The target is the bacterial type III secretion low calcium response chaperone LcrH/SycD.

Target sequence: MNTTQSSLDDQEIQAIVKAMQNGASISDVANMSEEVLEGLYSLGYNLYTSGNFSDAEIIFQSLCLYKHSEVRFWMGLAGCRQANGNLQGAVDAYSMAGVASGLSDPSPFLYAANCYIKMGDKENAVGALKGLLTMGEESNAAHAQCRDKAKELLKMLESKA

Starting nanobody, numbered sequentially along the chain: QVQLQESGGGLVQAGGSLRLSCAASGNTRNIKSMGWYRQAPGKEREFVASIAPFRSPDYADSVKGRFTISRDNAKNTVYLQMNSLKPEDTAVYYCAVERYLSSGSSGTELYWGQGTQVTVSS

Folding the sequences together gives this model.
């Protein structure tokens, strides 16, 4: 089998994005294939790494509208909002990522807590950190690392009260 | 399944540098993060560094400022540039990939490489 290239090139993906920016309805994107979704995700990532946070946010907002249950789309949206200084909007998107994960992945809540800390919102930061301590698998070292980080942050926040 | 191929370990003099690489292949869709852990003889495996889309890299306190993690998305490859190496950095270094279990599902799965030995002589 030939290696399959995307059915859309970078110029076609950019045209889809511009149509979304100009008010194309969700029905206009309702038949996106997995290949197109991967292309849009990759474009959003590249825009983010280039410092184009506002354009990246538009892509991830559209991806979240298309596929509400996709954790990584919410994580992308949250990261873009955070980079743009919209910390409350980032918290909202991290919360949606946590819900989409079935409240089993601790990492969206660690990121939300970091946003709350930057906002000076100690009470909500402590709440998010305490909540994530019960999440994830004991045997998953990445989950354990998130919980360990939360314990460190809680110690700092509550000992300085 | 994700397969991980590490390289770049070896013997180096204290103060020296090494660059580790880890290439991911197989089912590489939905990668949440890539990173490095290490295990010294007689010790538990510990976190070293991780990189994920849309956030700053994360480092263990013991390596901040000396190690730099980076990623080549086109190759699904993560790198660890290790500078100013110390004897206490001697360990087997394991590549790790955290992957979402499926699109829109809960939880993640963590995949490990075979490990590459880093030995720092004084």
């Amino acid at each position: 089998m030939n290696t399959t290239q995307s059915s859309l090139d970078d110029q076609e993906i950019q045209a889809i994005v511009k149509a979304m920016q100009n008010g194309a309805s969700i029905s206009d994107v309702a038949n996106m294939s997995e290949e197109v979704l991967e292309g849009l995700y990759s474009l959003g990532y590249n825009l983010y790494t280039s410092g184009n946070f506002s354009d990246a946010e538009i892509i991830f907002q559209s991806l979240c509208l298309y596929k509400h249950s996709e954790v990584r789309f919410w994580m992308g949206l949250a990261g873009c909002r955070q980079a743009n200084g919209n910390l409350q909007g980032a918290v909202d998107a991290y919360s949606m990522a946590g819900v989409a994960s079935g409240l089993s992945d601790p990492s969206p809540f660690l990121y939300a807590a970091n946003c709350y800390i930057k906002m000076g919102d100690k009470e909500n930061a402590v709440g998010a950190l305490k909540g994530l301590l019960t999440m994830g698998e004991e045997s998953n070292a990445a989950h354990a690392q998130c919980r360990d980080k939360a314990k460190e942050l809680l110690k700092m926040l509550e000992s300085k009260a | 399944q994700v397969q991980l191929q590490e390289s770049g370990g070896g013997l180096v003099q204290a103060g020296g540098s090494l660059r580790l690489s880890c290439a991911a292949s197989g089912n590489t869709r939905n990668i949440k993060s890539m990173g490095w852990y290490r295990q010294a003889p007689g010790k538990e495996r510990e976190f070293v560094a991780s990189i994920a889309p849309f956030r700053s890299p994360d480092y263990a306190d013991s390596v901040k400022g000396r190690f730099t993690i980076s990623r080549d998305n086109a190759k699904n490859t993560v790198y660890l540039q290790m500078n100013s190496l110390k004897p206490e950095d001697t360990a087997v270094y394991y590549c790790a990939v955290e992957r979402y279990l499926s699109s829109g599902s809960s939880g993640t799965e963590l995949y490990w490489g075979q490990g590459t030995q880093v030995t720092v002589s004084s």

All structures and outcomes here are computed, not measured, and come from evaluating the interface of predicted complexes.

Step 1 makes the substitution T108N in the binder's CDR3. It ranks about level with the starting design, which remains the incumbent, the best design so far. The threonine hydrogen-bonds to target N140 and H143, whereas the asparagine bonds to target D105. One polar attachment seems to make up for the other.

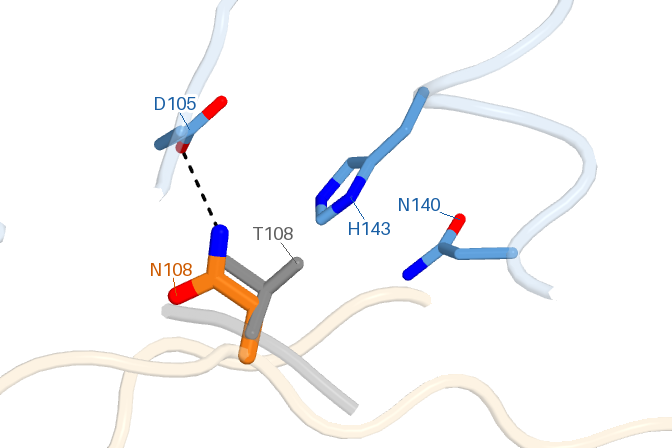
T108N near target D105, N140 and H143, with the old side chain in gray, the new one in orange and target residues in blue. Only one of the repeated predictions is pictured each time, with dashes for its possible hydrogen bonds; the text goes by what most predictions agree on, which may be fewer bonds.

Step 2 combines D58Y in CDR2 with S105Y in CDR3. The variant is far less likely to bind, by the model, and is dropped. Binder D58 has a hydrogen bond to target Q145, and binder S105 only grazes target A100 and S101. The variant cannot be placed reliably, so either the loss of the aspartate or the added bulk could be responsible.

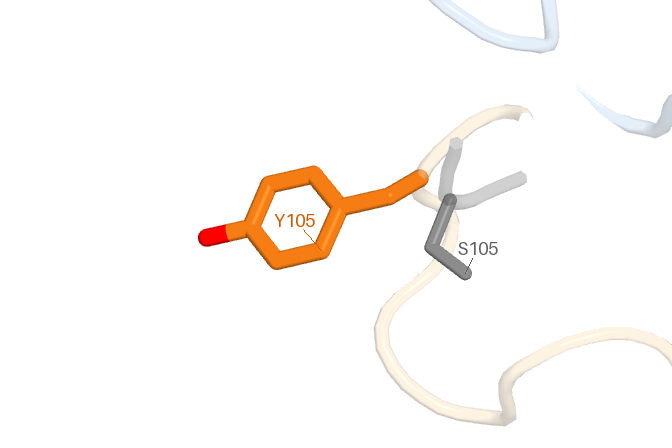
S105Y overlaid on the incumbent's pose, with no target residue close enough to draw.

Step 3 tries S103V in CDR3, and predicted affinity is much lower. The serine just brushes target E70. The valine rests against target K67 and E70, but the binder's pose shifts. Although binder E98 no longer sits near the like-charged target D105, that relief brings no net benefit. A branched, nonpolar side chain may fit poorly beside these charged residues, and S103 stays.

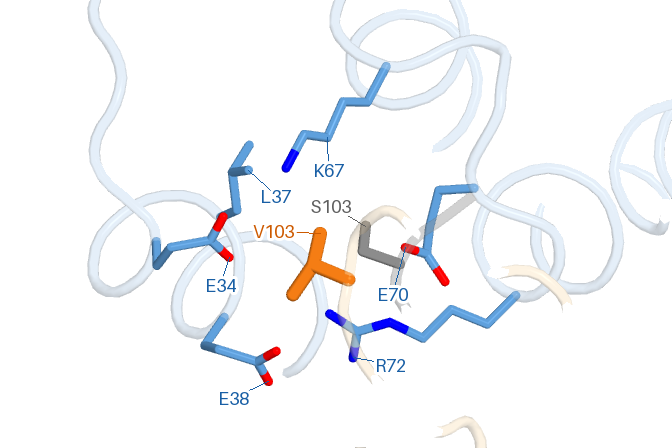
S103V with target E34, L37, E38, K67, E70 and R72.

Step 4 pairs F54L in CDR2 with T108L in CDR3, and ranks far below the incumbent. Binder F54 sits in a largely aromatic pocket formed by target Y41, Y45, Y48, F60 and G76, with its backbone hydrogen-bonded to Y48. Leucine lacks the flat ring at 54 and cannot supply the threonine's side-chain hydrogen bonds at 108. Either loss could matter, but the variant's position is too uncertain to tell.

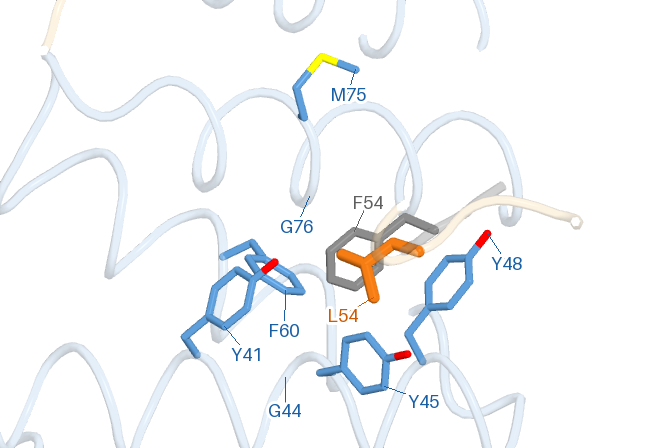
F54L among target Y41, G44, Y45, Y48, F60, M75 and G76.

Step 5 introduces F54K in CDR2 and L110R in CDR3. This design is predicted to bind far more weakly and is set aside. Both substitutions put a positive charge where a hydrophobic side chain meets the target, F54 in its pocket and L110 against target N140 and A141. Burying charge is generally costly, which is a plausible explanation, though no dependable complex is available to check it.

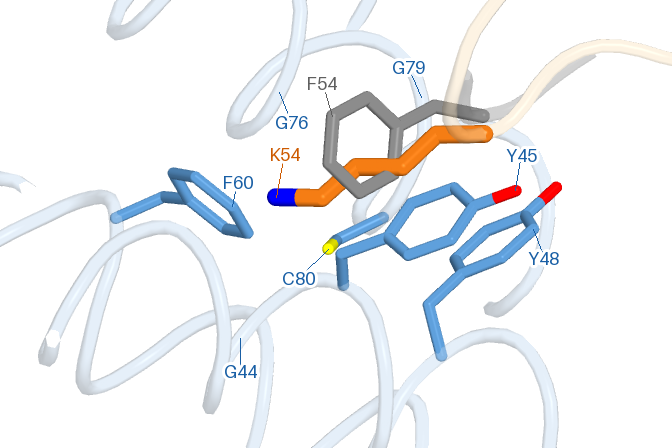
F54K overlaid on the incumbent's pose, near target Y45, Y48, F60 and G76.

Step 6 makes G107H and L110W, both in CDR3. The pair ranks much lower than the incumbent. Binder G107 hydrogen-bonds through its backbone to target S104, and L110 lies against target N140 and A141. Adding rings could crowd these sites or reshape the loop, but the model does not settle on a binding mode that would show which.

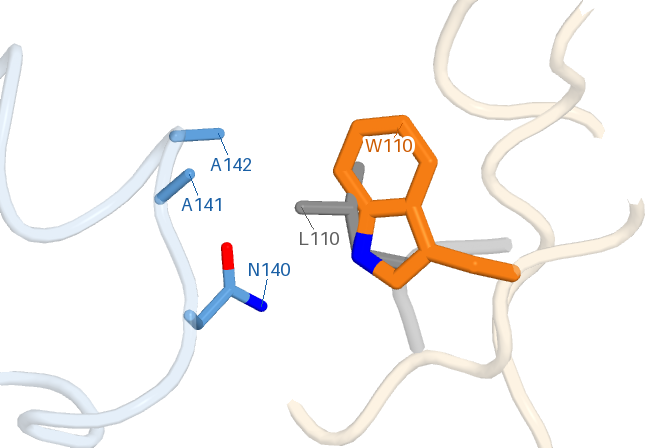
L110W beside target N140, A141 and A142.

In step 7, D58S in CDR2 comes with E98D in CDR3, and predicted affinity falls steeply. Binder D58 hydrogen-bonds to target Q145, while binder E98 bonds to target H143 and lies close to the acidic target D105. Shorter side chains may fail to reach these partners, and aspartate at 98 keeps the negative charge. The new contacts are too uncertain to read.

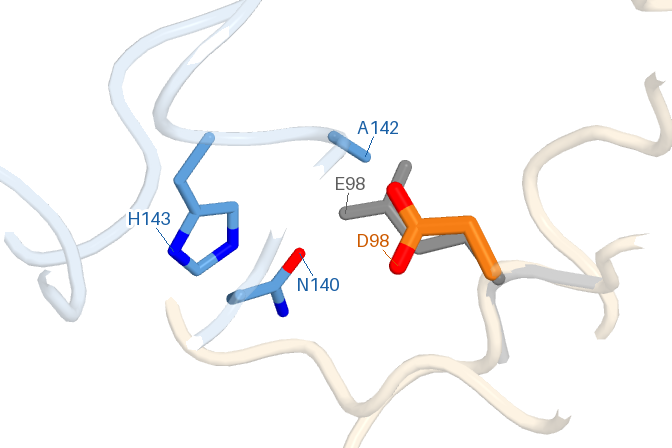
E98D overlaid on the incumbent's pose, with target N140, A142 and H143.

Step 8 tests D58I in CDR2 with G104N in CDR3. By the model, the result is much less likely to bind, so the starting design is still the incumbent. Isoleucine cannot reproduce the aspartate's hydrogen bond to target Q145, and asparagine replaces a flexible glycine that only skims target S69 and A100. No trustworthy pose emerges, and the two effects cannot be separated.

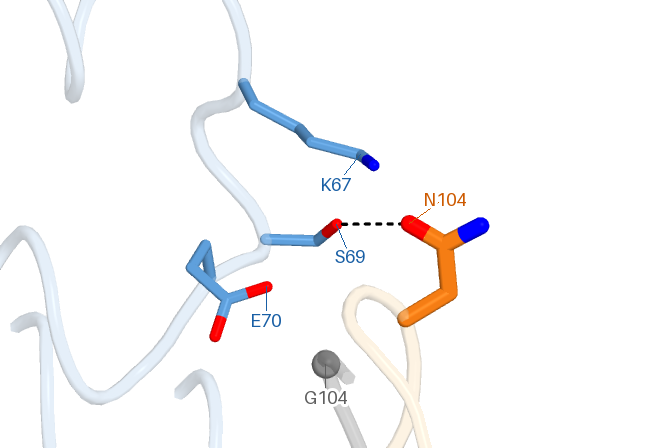
G104N near target K67, S69 and E70.

Step 9 brings G104Q and S106Y into CDR3. The design is predicted to bind more tightly and becomes the incumbent, carrying both substitutions forward. Binder Q104 makes no consistent contact with the target. At 106, a serine with only glancing contacts gives way to a tyrosine that lies against target S101 and G102. Elsewhere, binder E98 loses its hydrogen bond to target H143. The added packing is a plausible source of the gain, but neither substitution is tested alone, and the glutamine could act through loop shape.

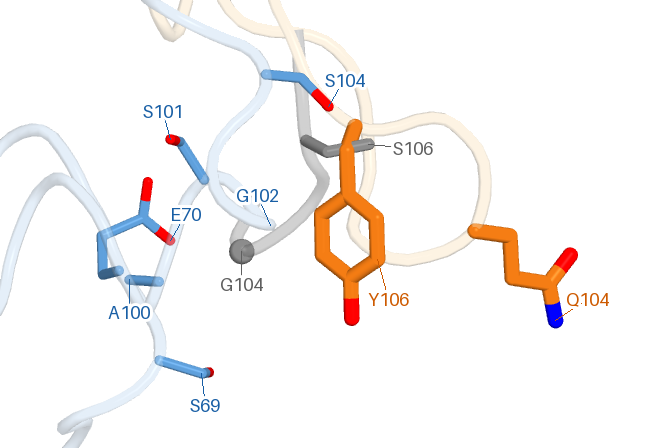
S106Y and G104Q with target S69, E70, A100, S101, G102 and S104.

Step 10 applies Y100E and Y106H in CDR3. Predicted affinity is essentially unchanged, and neither is kept. Binder Y100 leans on target V71 and R72. The glutamate retains only the V71 contact and brings a negative charge near target D105. Histidine at 106 preserves the packing against target S101 and G102 and adds a hydrogen bond to the G102 backbone. A loss and a gain may cancel, or both may be small.

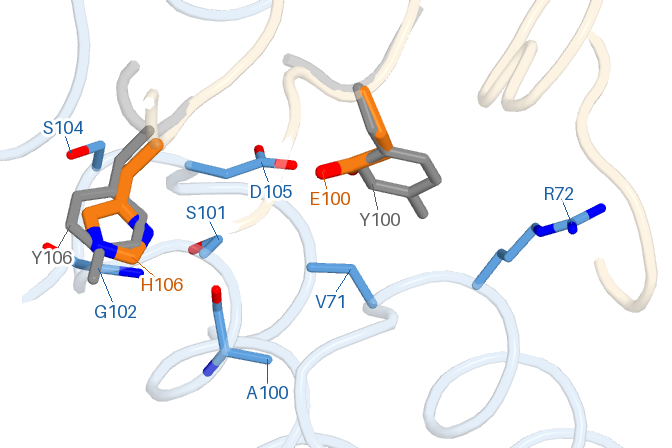
Y106H and Y100E near target V71, R72, S101, G102 and D105.

Step 11 makes G107A and E109H in CDR3, and the variant ranks far lower. In the incumbent, binder G107 lightly touches target S101 and S104, and binder E109 grazes target N140. The alanine still skims S104, while the histidine has no persistent partner. Such small contact changes do not explain the drop, though the loop may depend on glycine's backbone freedom.

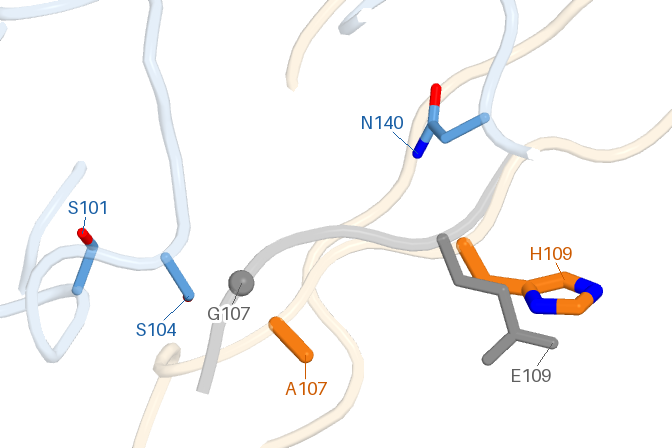
G107A and E109H with target S101, S104 and N140.

Step 12 tests F54I alone in CDR2. It is predicted to bind more weakly, so F54 stays. Isoleucine still meets target Y45, Y48, F60 and G76 and adds G79, but the contact with target Y41 and the backbone hydrogen bond to Y48 are gone. Elsewhere, binder R29 gains a salt bridge to target E38, and binder D61 approaches the like-charged target E152. The pocket appears to suit a broad aromatic ring better than a branched aliphatic group.

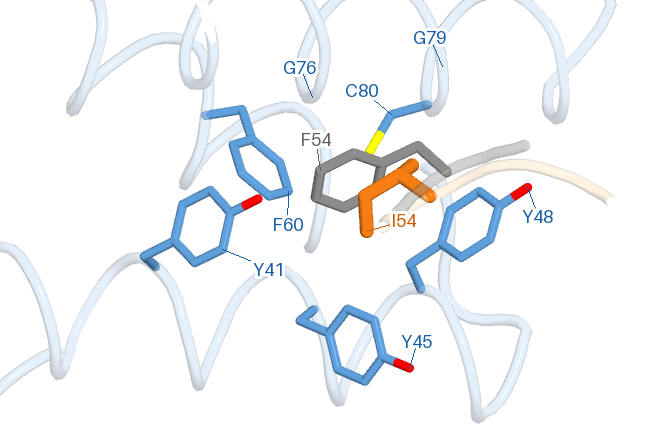
F54I among target Y41, Y45, Y48, F60, G76, G79 and C80.

Step 13 joins D58E in CDR2 to G107Y in CDR3. Predicted affinity is far below the incumbent's. At 58, a faint contact with target Q145 becomes an equally faint one with target K149. The new tyrosine presses against target S104, to which the backbone of binder Y106 now hydrogen-bonds. Binder D61 nears target E152, while binder E98 moves away from target D105. These mixed changes do not account for so large a loss, although this is another poor result with the glycine at 107 replaced.

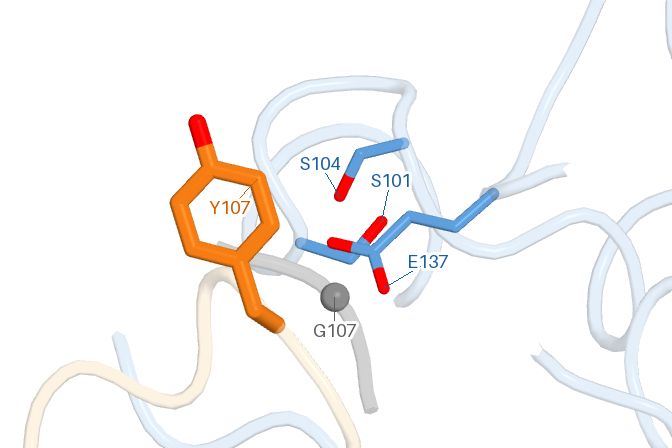
G107Y beside target S101, S104 and E137.

Step 14 removes a CDR2 side chain with F54G. The model finds this variant far less likely to bind and cannot position it with confidence. Glycine offers nothing to fill the pocket lined by target Y41, Y45, Y48 and F60, and it may also loosen the loop. Since the loss is greater than with isoleucine, hydrophobic bulk seems to provide part of what phenylalanine contributes.

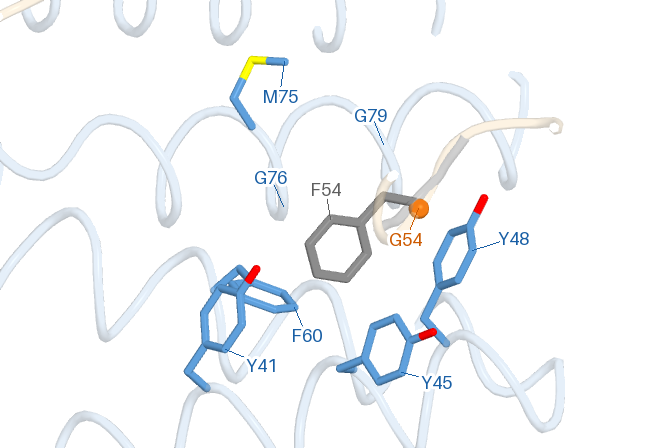
F54G overlaid on the incumbent's pose, with target Y41, Y45, Y48, F60, M75, G76 and G79.

Step 15 makes R55V in CDR2. Predicted affinity is higher, and this design takes over as the incumbent, with G104Q and S106Y retained. The arginine hydrogen-bonds to target Y94 and lies along target Y94 and Y111, whereas the valine keeps only the Y111 contact. Framework residue Y37 of the binder gains a hydrogen bond to the backbone of target A141, and binder D61 comes close to target E152. A compact nonpolar group may suit this aromatic surface by avoiding the cost of partly burying a long, charged side chain.

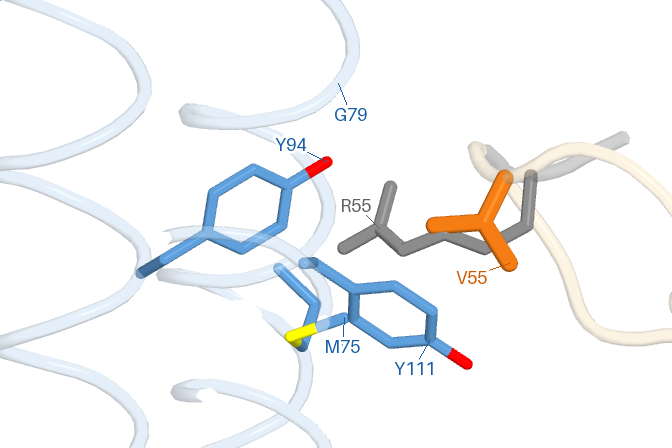
R55V with target M75, G79, Y94 and Y111.

Step 16 combines F54I and D58N in CDR2. The variant ranks lower and is not carried forward. Isoleucine again gives up target Y41 and the backbone bond to Y48, and here also loses M75 while reaching G79. Binder D58 has a hydrogen bond to target Q145 and a salt bridge to target K149, which the neutral asparagine trades for a hydrogen bond to target Y111. Binder G107 gains a backbone bond to target S104. F54I alone already lowers the ranking in step 12, so the cost of D58N, if any, is unclear.

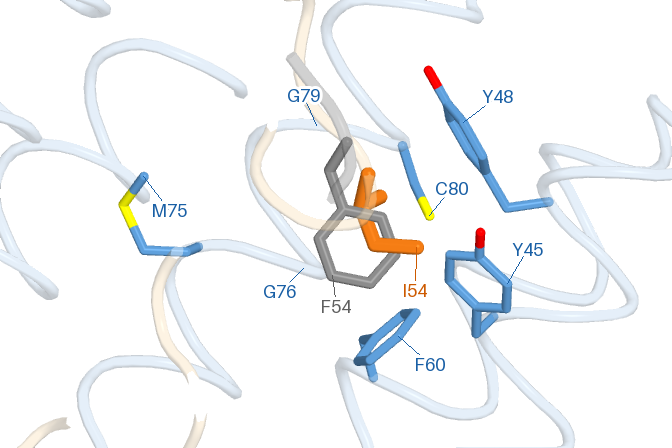
F54I near target Y45, Y48, F60, M75, G76, G79 and C80.

Step 17 tries Y106L in CDR3. It is predicted to bind about as tightly as the incumbent, which stays in place. Leucine keeps the contact with target S101 but not G102, and binder Y37 loses its hydrogen bond to the backbone of target A141. This suggests that position 106 does not require an aromatic ring.

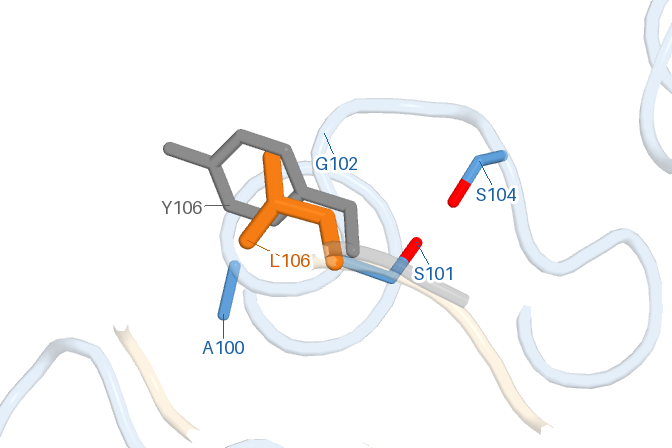
Y106L beside target A100, S101, G102 and S104.

The best design overall comes from step 15 and carries R55V, G104Q and S106Y. It ranks far above the starting nanobody, and its interface is predicted with confidence.

Final sequence: QVQLQESGGGLVQAGGSLRLSCAASGNTRNIKSMGWYRQAPGKEREFVASIAPFVSPDYADSVKGRFTISRDNAKNTVYLQMNSLKPEDTAVYYCAVERYLSSQSYGTELYWGQGTQVTVSS

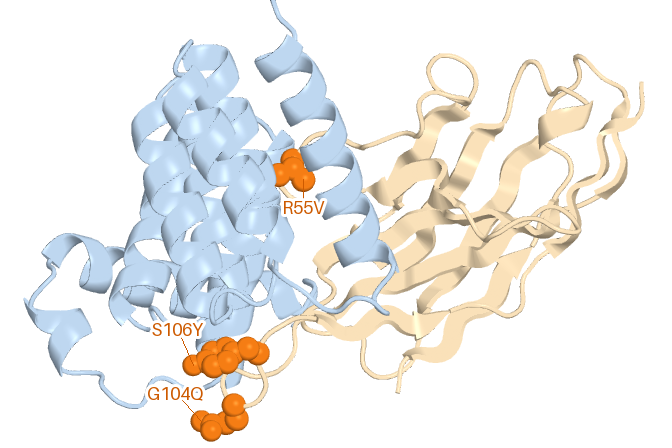
The whole final complex, with the target in pale blue, the binder in pale orange and the side chains that differ from the start as orange spheres.

The predictions favor a binder anchored by phenylalanine at 54, in the pocket of target Y41, Y45, Y48, F60, M75 and G76. Next to it, they prefer a compact hydrophobic valine to arginine at 55, against target Y111. At 106 they favor a sizeable side chain against target S101: tyrosine and leucine rank alike, as does histidine alongside Y100E. The tyrosine's own benefit is never separated from that of Q104.

Around these positions, the modelled interface uses an acidic binder D58 for target Q145 and K149, a polar side chain at 108 for target N140 and H143, and binder Y37, L110 and W112 against target A141. In CDR1, binder N30 hydrogen-bonds to target R72, and binder K32 forms a salt bridge with target D105, though neither is varied.

The predictions argue against giving up the ring at 54 or placing valine at 103. They also suggest caution in replacing binder D58, G107 or L110, since every variant that does so ranks lower, although each carries a second substitution that may share the blame.